Biochemist: The target is a DUF2089 domain-containing protein from Enterococcus: MKKEGVPRWILDLNEQEMEFVKSFLLSSGSIKELAGEYSLSYPTVRKRLDKLIQKIQVSERKDNDQVVKLIHQLEREGKIDRTIAKTVVNEYSKSLNCLLVD

The starting minibinder has 78 residues: NPSIARRIKLIRQQKRFVSSLLRFFRKALKALKEALEEEGGEDEEIEAEIEFVEDIIDMPEDLFDDLEFEEEQLEEAA

Co-folded model of the target and the binder:
């Protein structure tokens, strides 16, 4: 999959999560049908879906974060190098994870 | 509103981080200006480094101001 223009939330999903999204869409959003497909109870499928939605929301919040955008813009303008930008974004992102989830 | 409170907490963390960046660059700028003074106030290489750091500082300063304004707006809405 080409990474150019691919939303961050797609890149953050593993193969099993992507298959779950595909199955959810093919069932037209029917949690009941999805539960049948996976041989799981409705509450179990609901919980898995909610976790996935939250993961996507976190990925999108990180992608739109103004500090992350600042660091990448400084890199794009040649004011800091790529290695420094990656390090700073990584350290900043560690401080965000609990705020983005809950 | 819990959503507003969470946004305020995020902005405050963003402000703390940007403040740390600004503190770092301002400390570097101060050291460069002191080095220039030790060279008699004229040194093209040091002067160029000062200008470079001053250019870097502009964007985080603007972001800090924007974050502060956004925080005030959200606090008034809460």
């Amino acid at each position: 999959m080409k990474k150019e223009g691919v939303p961050r939330w797609i890149l953050d999903l593993n193969e099993q999560e992507m298959e779950f999204v595909k199955s959810f869409l093919l069932s037209s959003g029917s949690i009941k049908e999805l539960a049948g497909e996976y041989s799981l109870s409705y509450p179990t499928v609901r919980k898995r879906l909610d976790k996935l939605i939250q993961k996507i929301q976190v990925s999108e919040r990180k992608d739109n974060d103004q500090v992350v955008k600042l660091i990448h813009q400084l890199e794009r303008e040649g004011k800091i190098d790529r290695t420094i930008a990656k390090t700073v974004v990584n350290e900043y992102s560690k401080s965000l994870n609990c705020l983005l989830v809950d | 509103n819990p959503s507003i409170a969470r946004r305020i907490k995020l902005i405050r963390q963003q402000k703390r981080f940007v403040s740390s960046l600004l503190r770092f660059f301002r400390k570097a700028l101060k050291a460069l200006k002191e080095a220039l003074e030790e060279e008699g106030g004229e040194d093209e290489e040091i002067e160029a480094e000062i200008e470079f750091v001053e250019d870097i500082i502009d964007m985080p300063e603007d972001l800090f101001d924007d974050l502060e304004f956004e925080e005030e707006q959200l606090e008034e809405a809460a």

What is the site like?

Structural biologist: It is mostly helical, spanning target residues from R61 to D102, with nonpolar side chains among polar and charged ones. The starting binder cannot be placed on it with confidence. All structures and binding outcomes here are computed, and none is measured.

Biochemist: What does F17L do, in the binder's first helix?

Structural biologist: It is predicted to bind worse. Neither version has a reliable pose, so contacts cannot say why. We keep F17.

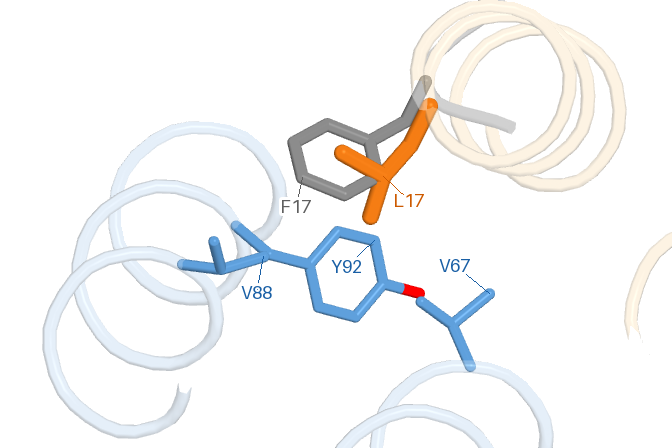
F17L near target V67, V88 and Y92, with the old side chain gray, the new one orange and target residues blue. The close-ups each come from a single predicted structure, whose polar contacts are dashed; the text follows the consensus of the predictions, so the two can differ.

Biochemist: And P60Q with L63E, in the second helix?

Structural biologist: Computed binding goes down. Both substitutions add polarity, but placement remains uncertain and neither can be singled out. The baseline stays.

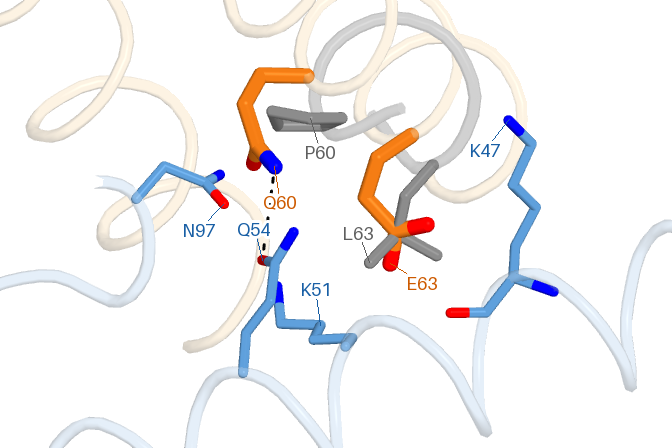
P60Q and L63E with target K47, K51, Q54 and N97, the old binder overlaid on the new pose.

Biochemist: What about F52T and E70G, on that same helix?

Structural biologist: Predicted binding is about the same. Neither new residue keeps steady contact with the target, and the pair is set aside.

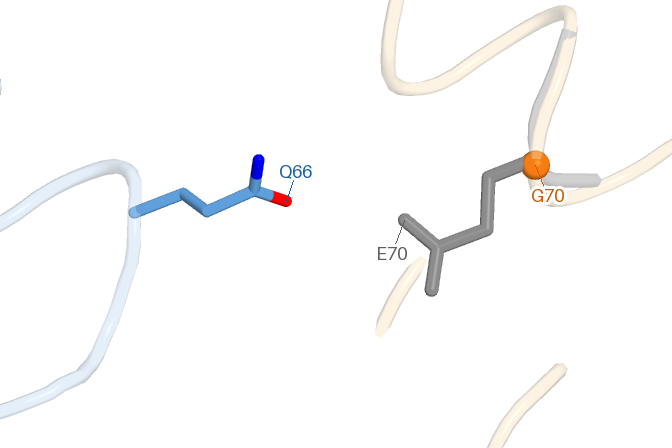
Binder E70G near target Q66.

Biochemist: Q13F, in the first helix?

Structural biologist: This candidate is predicted to bind better. Where the glutamine version had no dependable placement, F13 lies against target Y92, S95, L96 and L99. An aromatic ring probably suits this largely nonpolar patch better than an amide does. Q13F enters the baseline.

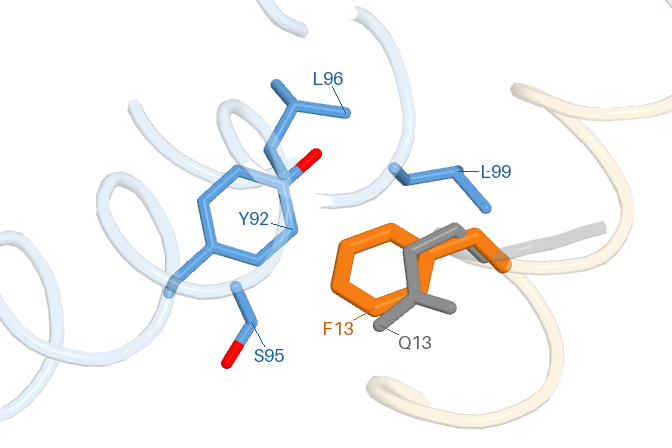
Q13F with target Y92, S95, L96 and L99.

Biochemist: How do I56Y and M59W fare in the second helix?

Structural biologist: They are predicted to destabilize the complex severely. Binder I56 rested against target K79, and M59 against target Q73, L74, E77 and K79; now the pose is unresolved. The bulky rings may crowd this area, though either could be responsible. Both are dropped.

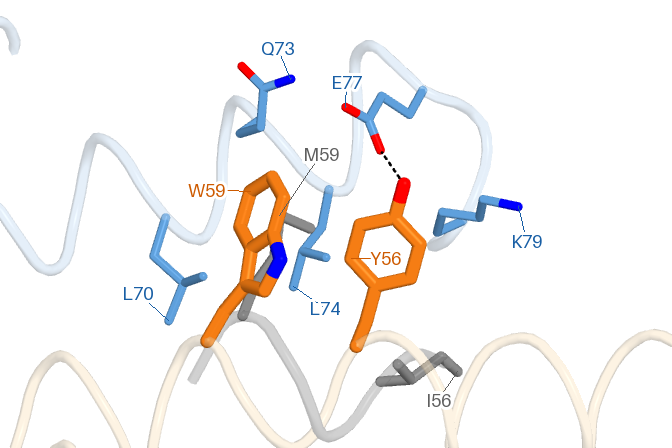
I56Y and M59W with target L70, Q73, L74, E77 and K79.

Biochemist: Then M59A with L67F?

Structural biologist: Computed binding goes up. A59 gives up methionine's broad contact and only brushes target L70 and Q73. Binder L67 merely grazed target Q66, whereas F67 sits against target Q66 and V67. Elsewhere, binder K9 gains a salt bridge to target D102, and binder L10 loses its packing against target L96. The ring's added surface may help, or the reduced bulk at 59, but their effects cannot be separated. Both carry forward.

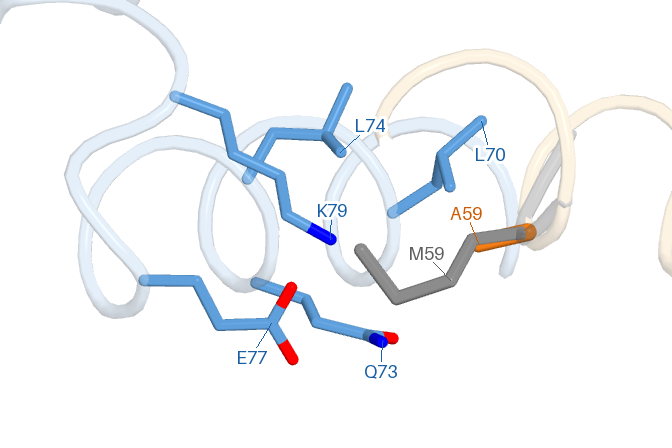
M59A with target L70, Q73, L74, E77 and K79.

Biochemist: What happens with F52N?

Structural biologist: Predicted binding hardly changes. Both side chains only skim target K79, suggesting a peripheral position. The baseline retains F52.

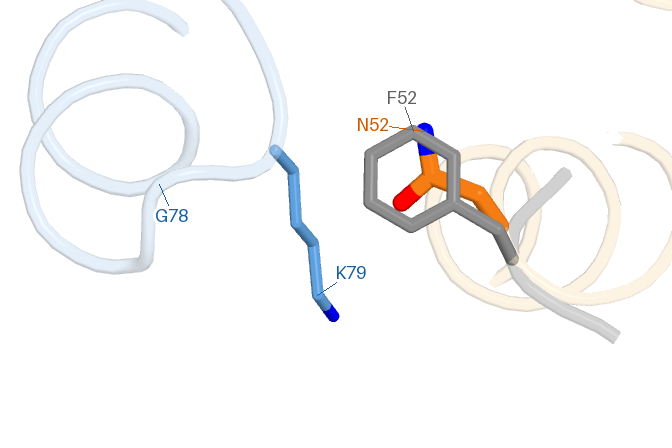
F52N beside target G78 and K79.

Biochemist: And L63H?

Structural biologist: It is a far poorer predicted binder. Binder L63 nestled against target Q66, V67 and L70, and with histidine the placement becomes unreliable. A polar ring probably cannot replace leucine against that valine and leucine. L63 stays.

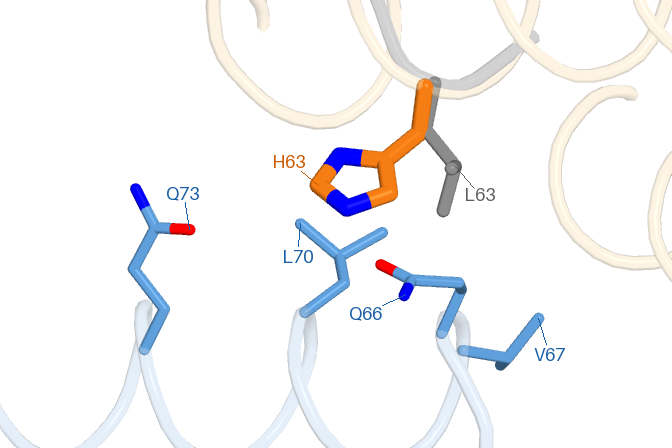
L63H with target Q66, V67, L70 and Q73.

Biochemist: What does P60L do?

Structural biologist: It is predicted to stabilize the complex. Oddly, L60 makes lighter contact with target L70 than proline did. Elsewhere, binder L21, D55 and I56 gain packing against target V88, K79 and L74, respectively, while the K9 salt bridge and a backbone hydrogen bond between binder D55 and target K79 disappear. Proline disrupts helices, so removing it may let the binder settle differently. This becomes the baseline.

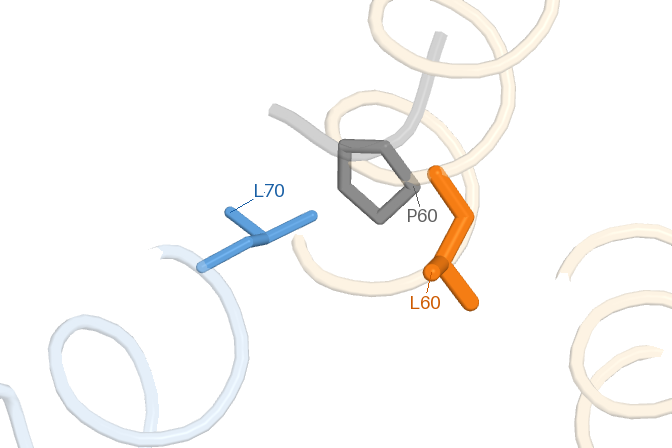
P60L beside target L70.

Biochemist: R6I together with L21D, in the first helix?

Structural biologist: That candidate is much less likely to bind, by the model. Binder R6 only grazed target L100, while L21 leaned on target V88; afterward there is no trustworthy pose. A carboxylate facing valine is a plausible cause, but R6I may contribute. Neither is kept.

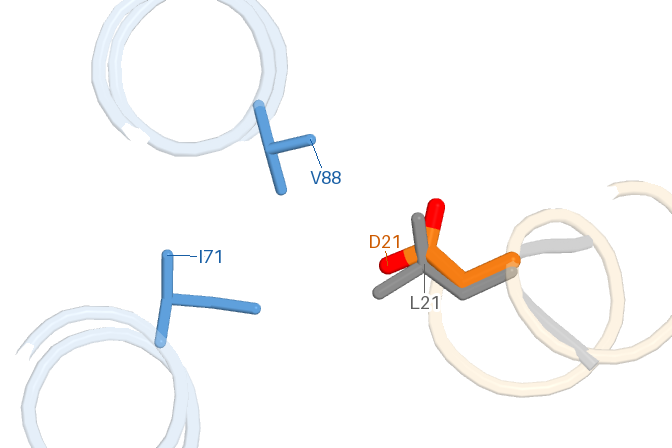
L21D with target I71 and V88, the variant overlaid on the earlier pose.

Biochemist: What about L63E by itself?

Structural biologist: Computed binding falls sharply. Leucine's fit against target Q66, V67 and L70 gives way to an uncertain placement. As with histidine, polarity seems unwelcome here, and burying a charge is costly. The baseline is unchanged.

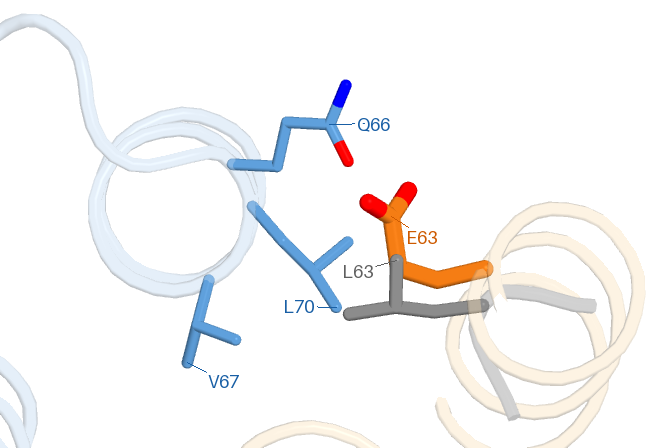
L63E with target Q66, V67 and L70.

Biochemist: And Q14Y, next to binder F13?

Structural biologist: It is predicted to bind far worse. Binder Q14 both lay against target Y92 and hydrogen-bonded to it, and the tyrosine version has no clear pose. The larger, stiffer side chain probably cannot reproduce the amide's geometry. We keep Q14.

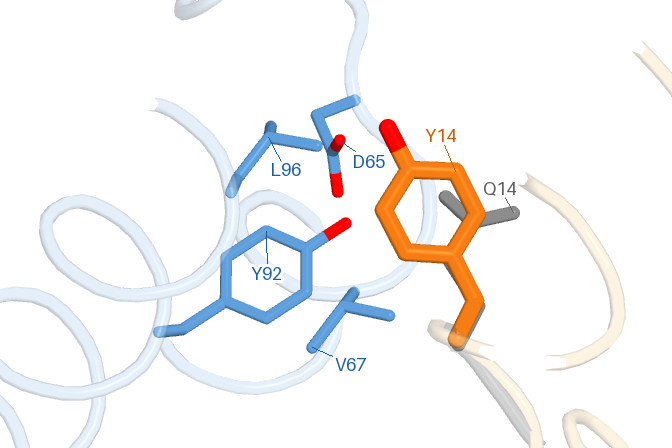
Q14Y with target D65, V67, Y92 and L96, the variant overlaid on the earlier pose.

Biochemist: How does L10Y fare?

Structural biologist: Computed binding stays roughly level. Binder L10 just brushed target L96 and L99, whereas Y10 presses against target R61, L96 and L100 and hydrogen-bonds to target D65. The contacts don't explain why this brings no gain. It is not adopted.

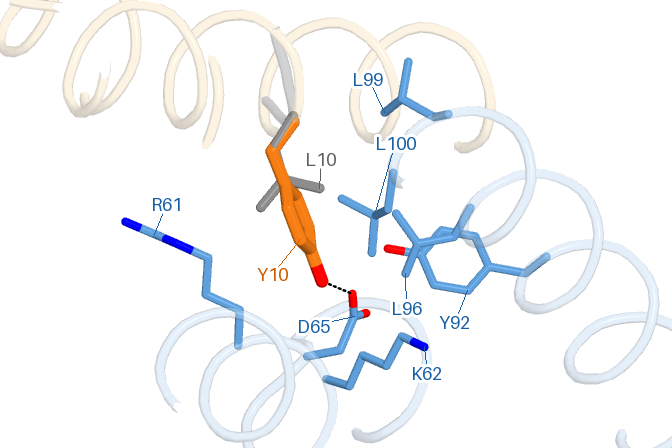
L10Y with target R61, D65, L96, L99 and L100, the old binder overlaid on the new pose.

Biochemist: I56E, back in the second helix?

Structural biologist: It is predicted to destabilize the complex greatly. Binder I56 was tucked against target L74, K79 and I80, and the model cannot settle on a pose with glutamate. Despite the nearby lysine, this spot seems to need a hydrocarbon side chain. I56 remains.

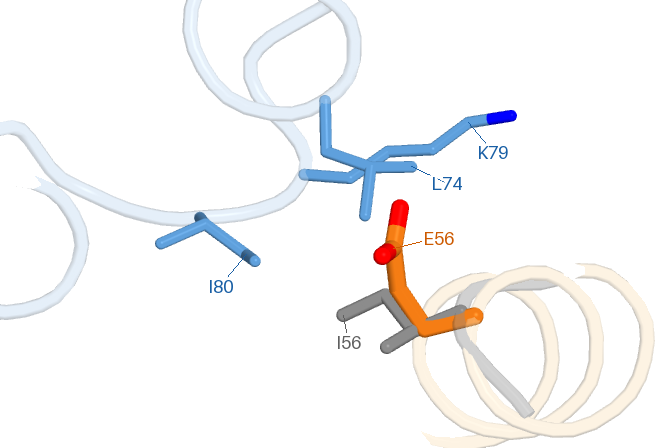
I56E with target L74, K79 and I80, the variant overlaid on the earlier pose.

Biochemist: What about V18R with E70M?

Structural biologist: The pair makes a much poorer predicted binder. Binder V18 had only glancing contact with target V67, as did binder E70 with target Q66, yet the pose becomes doubtful. Arginine may fit badly beside the valine, but these contacts cannot assign the cause. Both are discarded.

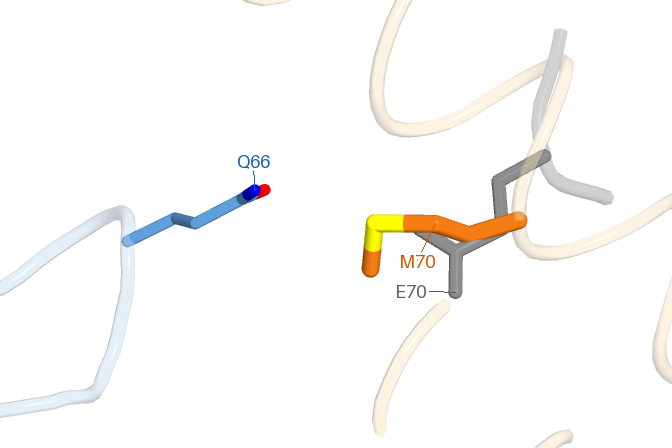
Binder E70M near target Q66.

Biochemist: And L10I with A78Q?

Structural biologist: This candidate is more likely to bind, by the model. I10 rests against target L100, replacing leucine's light contact with target L96 and L99. Binder residue 78, at the chain's end, has no lasting target contact either way. Isoleucine's shape may suit the spot, although tyrosine also reached L100 without benefit, and A78Q cannot be excluded. Both carry forward.

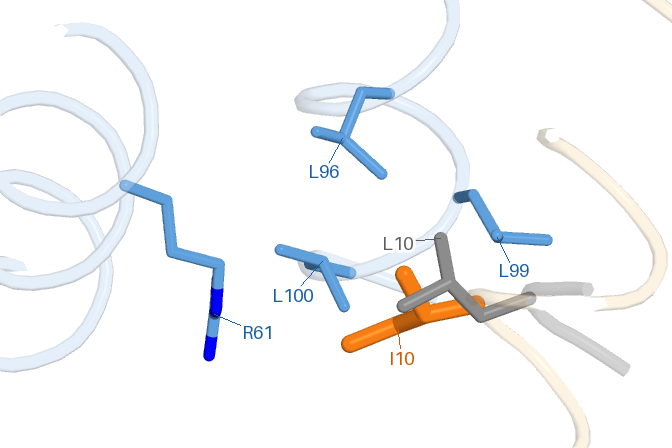
L10I with target R61, L96, L99 and L100.

Biochemist: Which design is best overall?

Structural biologist: The one combining L10I, Q13F, M59A, P60L, L67F and A78Q. It is predicted to bind far better than the start, with a confidently modelled interface.

Its sequence is: NPSIARRIKIIRFQKRFVSSLLRFFRKALKALKEALEEEGGEDEEIEAEIEFVEDIIDALEDLFDDFEFEEEQLEEAQ

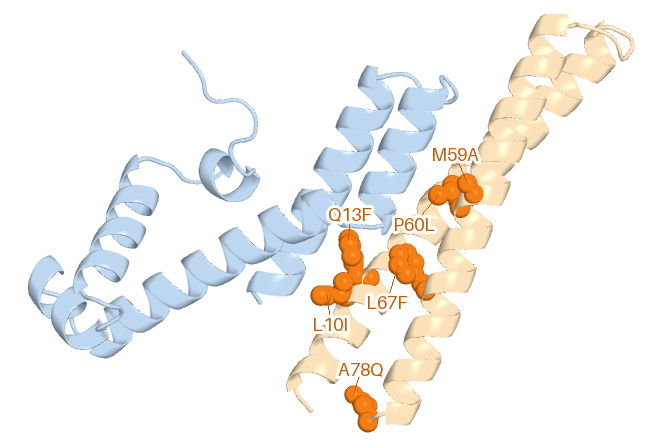
The final complex, with the target pale blue, the binder pale orange and side chains that differ from the start as orange spheres.

Biochemist: So what does this target want from a binder?

Structural biologist: The predictions favor two helices presenting mostly nonpolar side chains. On the binder's first helix, aromatic F13 covers the target patch from Y92 to L99, aromatic F17 meets target V67, V88 and Y92, and aliphatic I10 and L21 reach target L100 and V88, respectively. Binder Q14 supplies an amide that hydrogen-bonds to target D65 and Y92.

On the second helix, they favor aliphatic I56 against target L74 and K79, and L63 against target Q66, V67 and L70, with leucine preferred to proline at binder position 60. Small A59 and aromatic F67 are supported only as a pair. Binder D55 forms a salt bridge with target K79, while binder position 52 appears tolerant.

The predictions argue against glutamate at binder position 56, histidine or glutamate at 63, tyrosine at 14, and shrinking F17 to leucine. Large rings at 56 and 59, R6I with L21D, and V18R with E70M also look best avoided, though that evidence applies only to the pairs.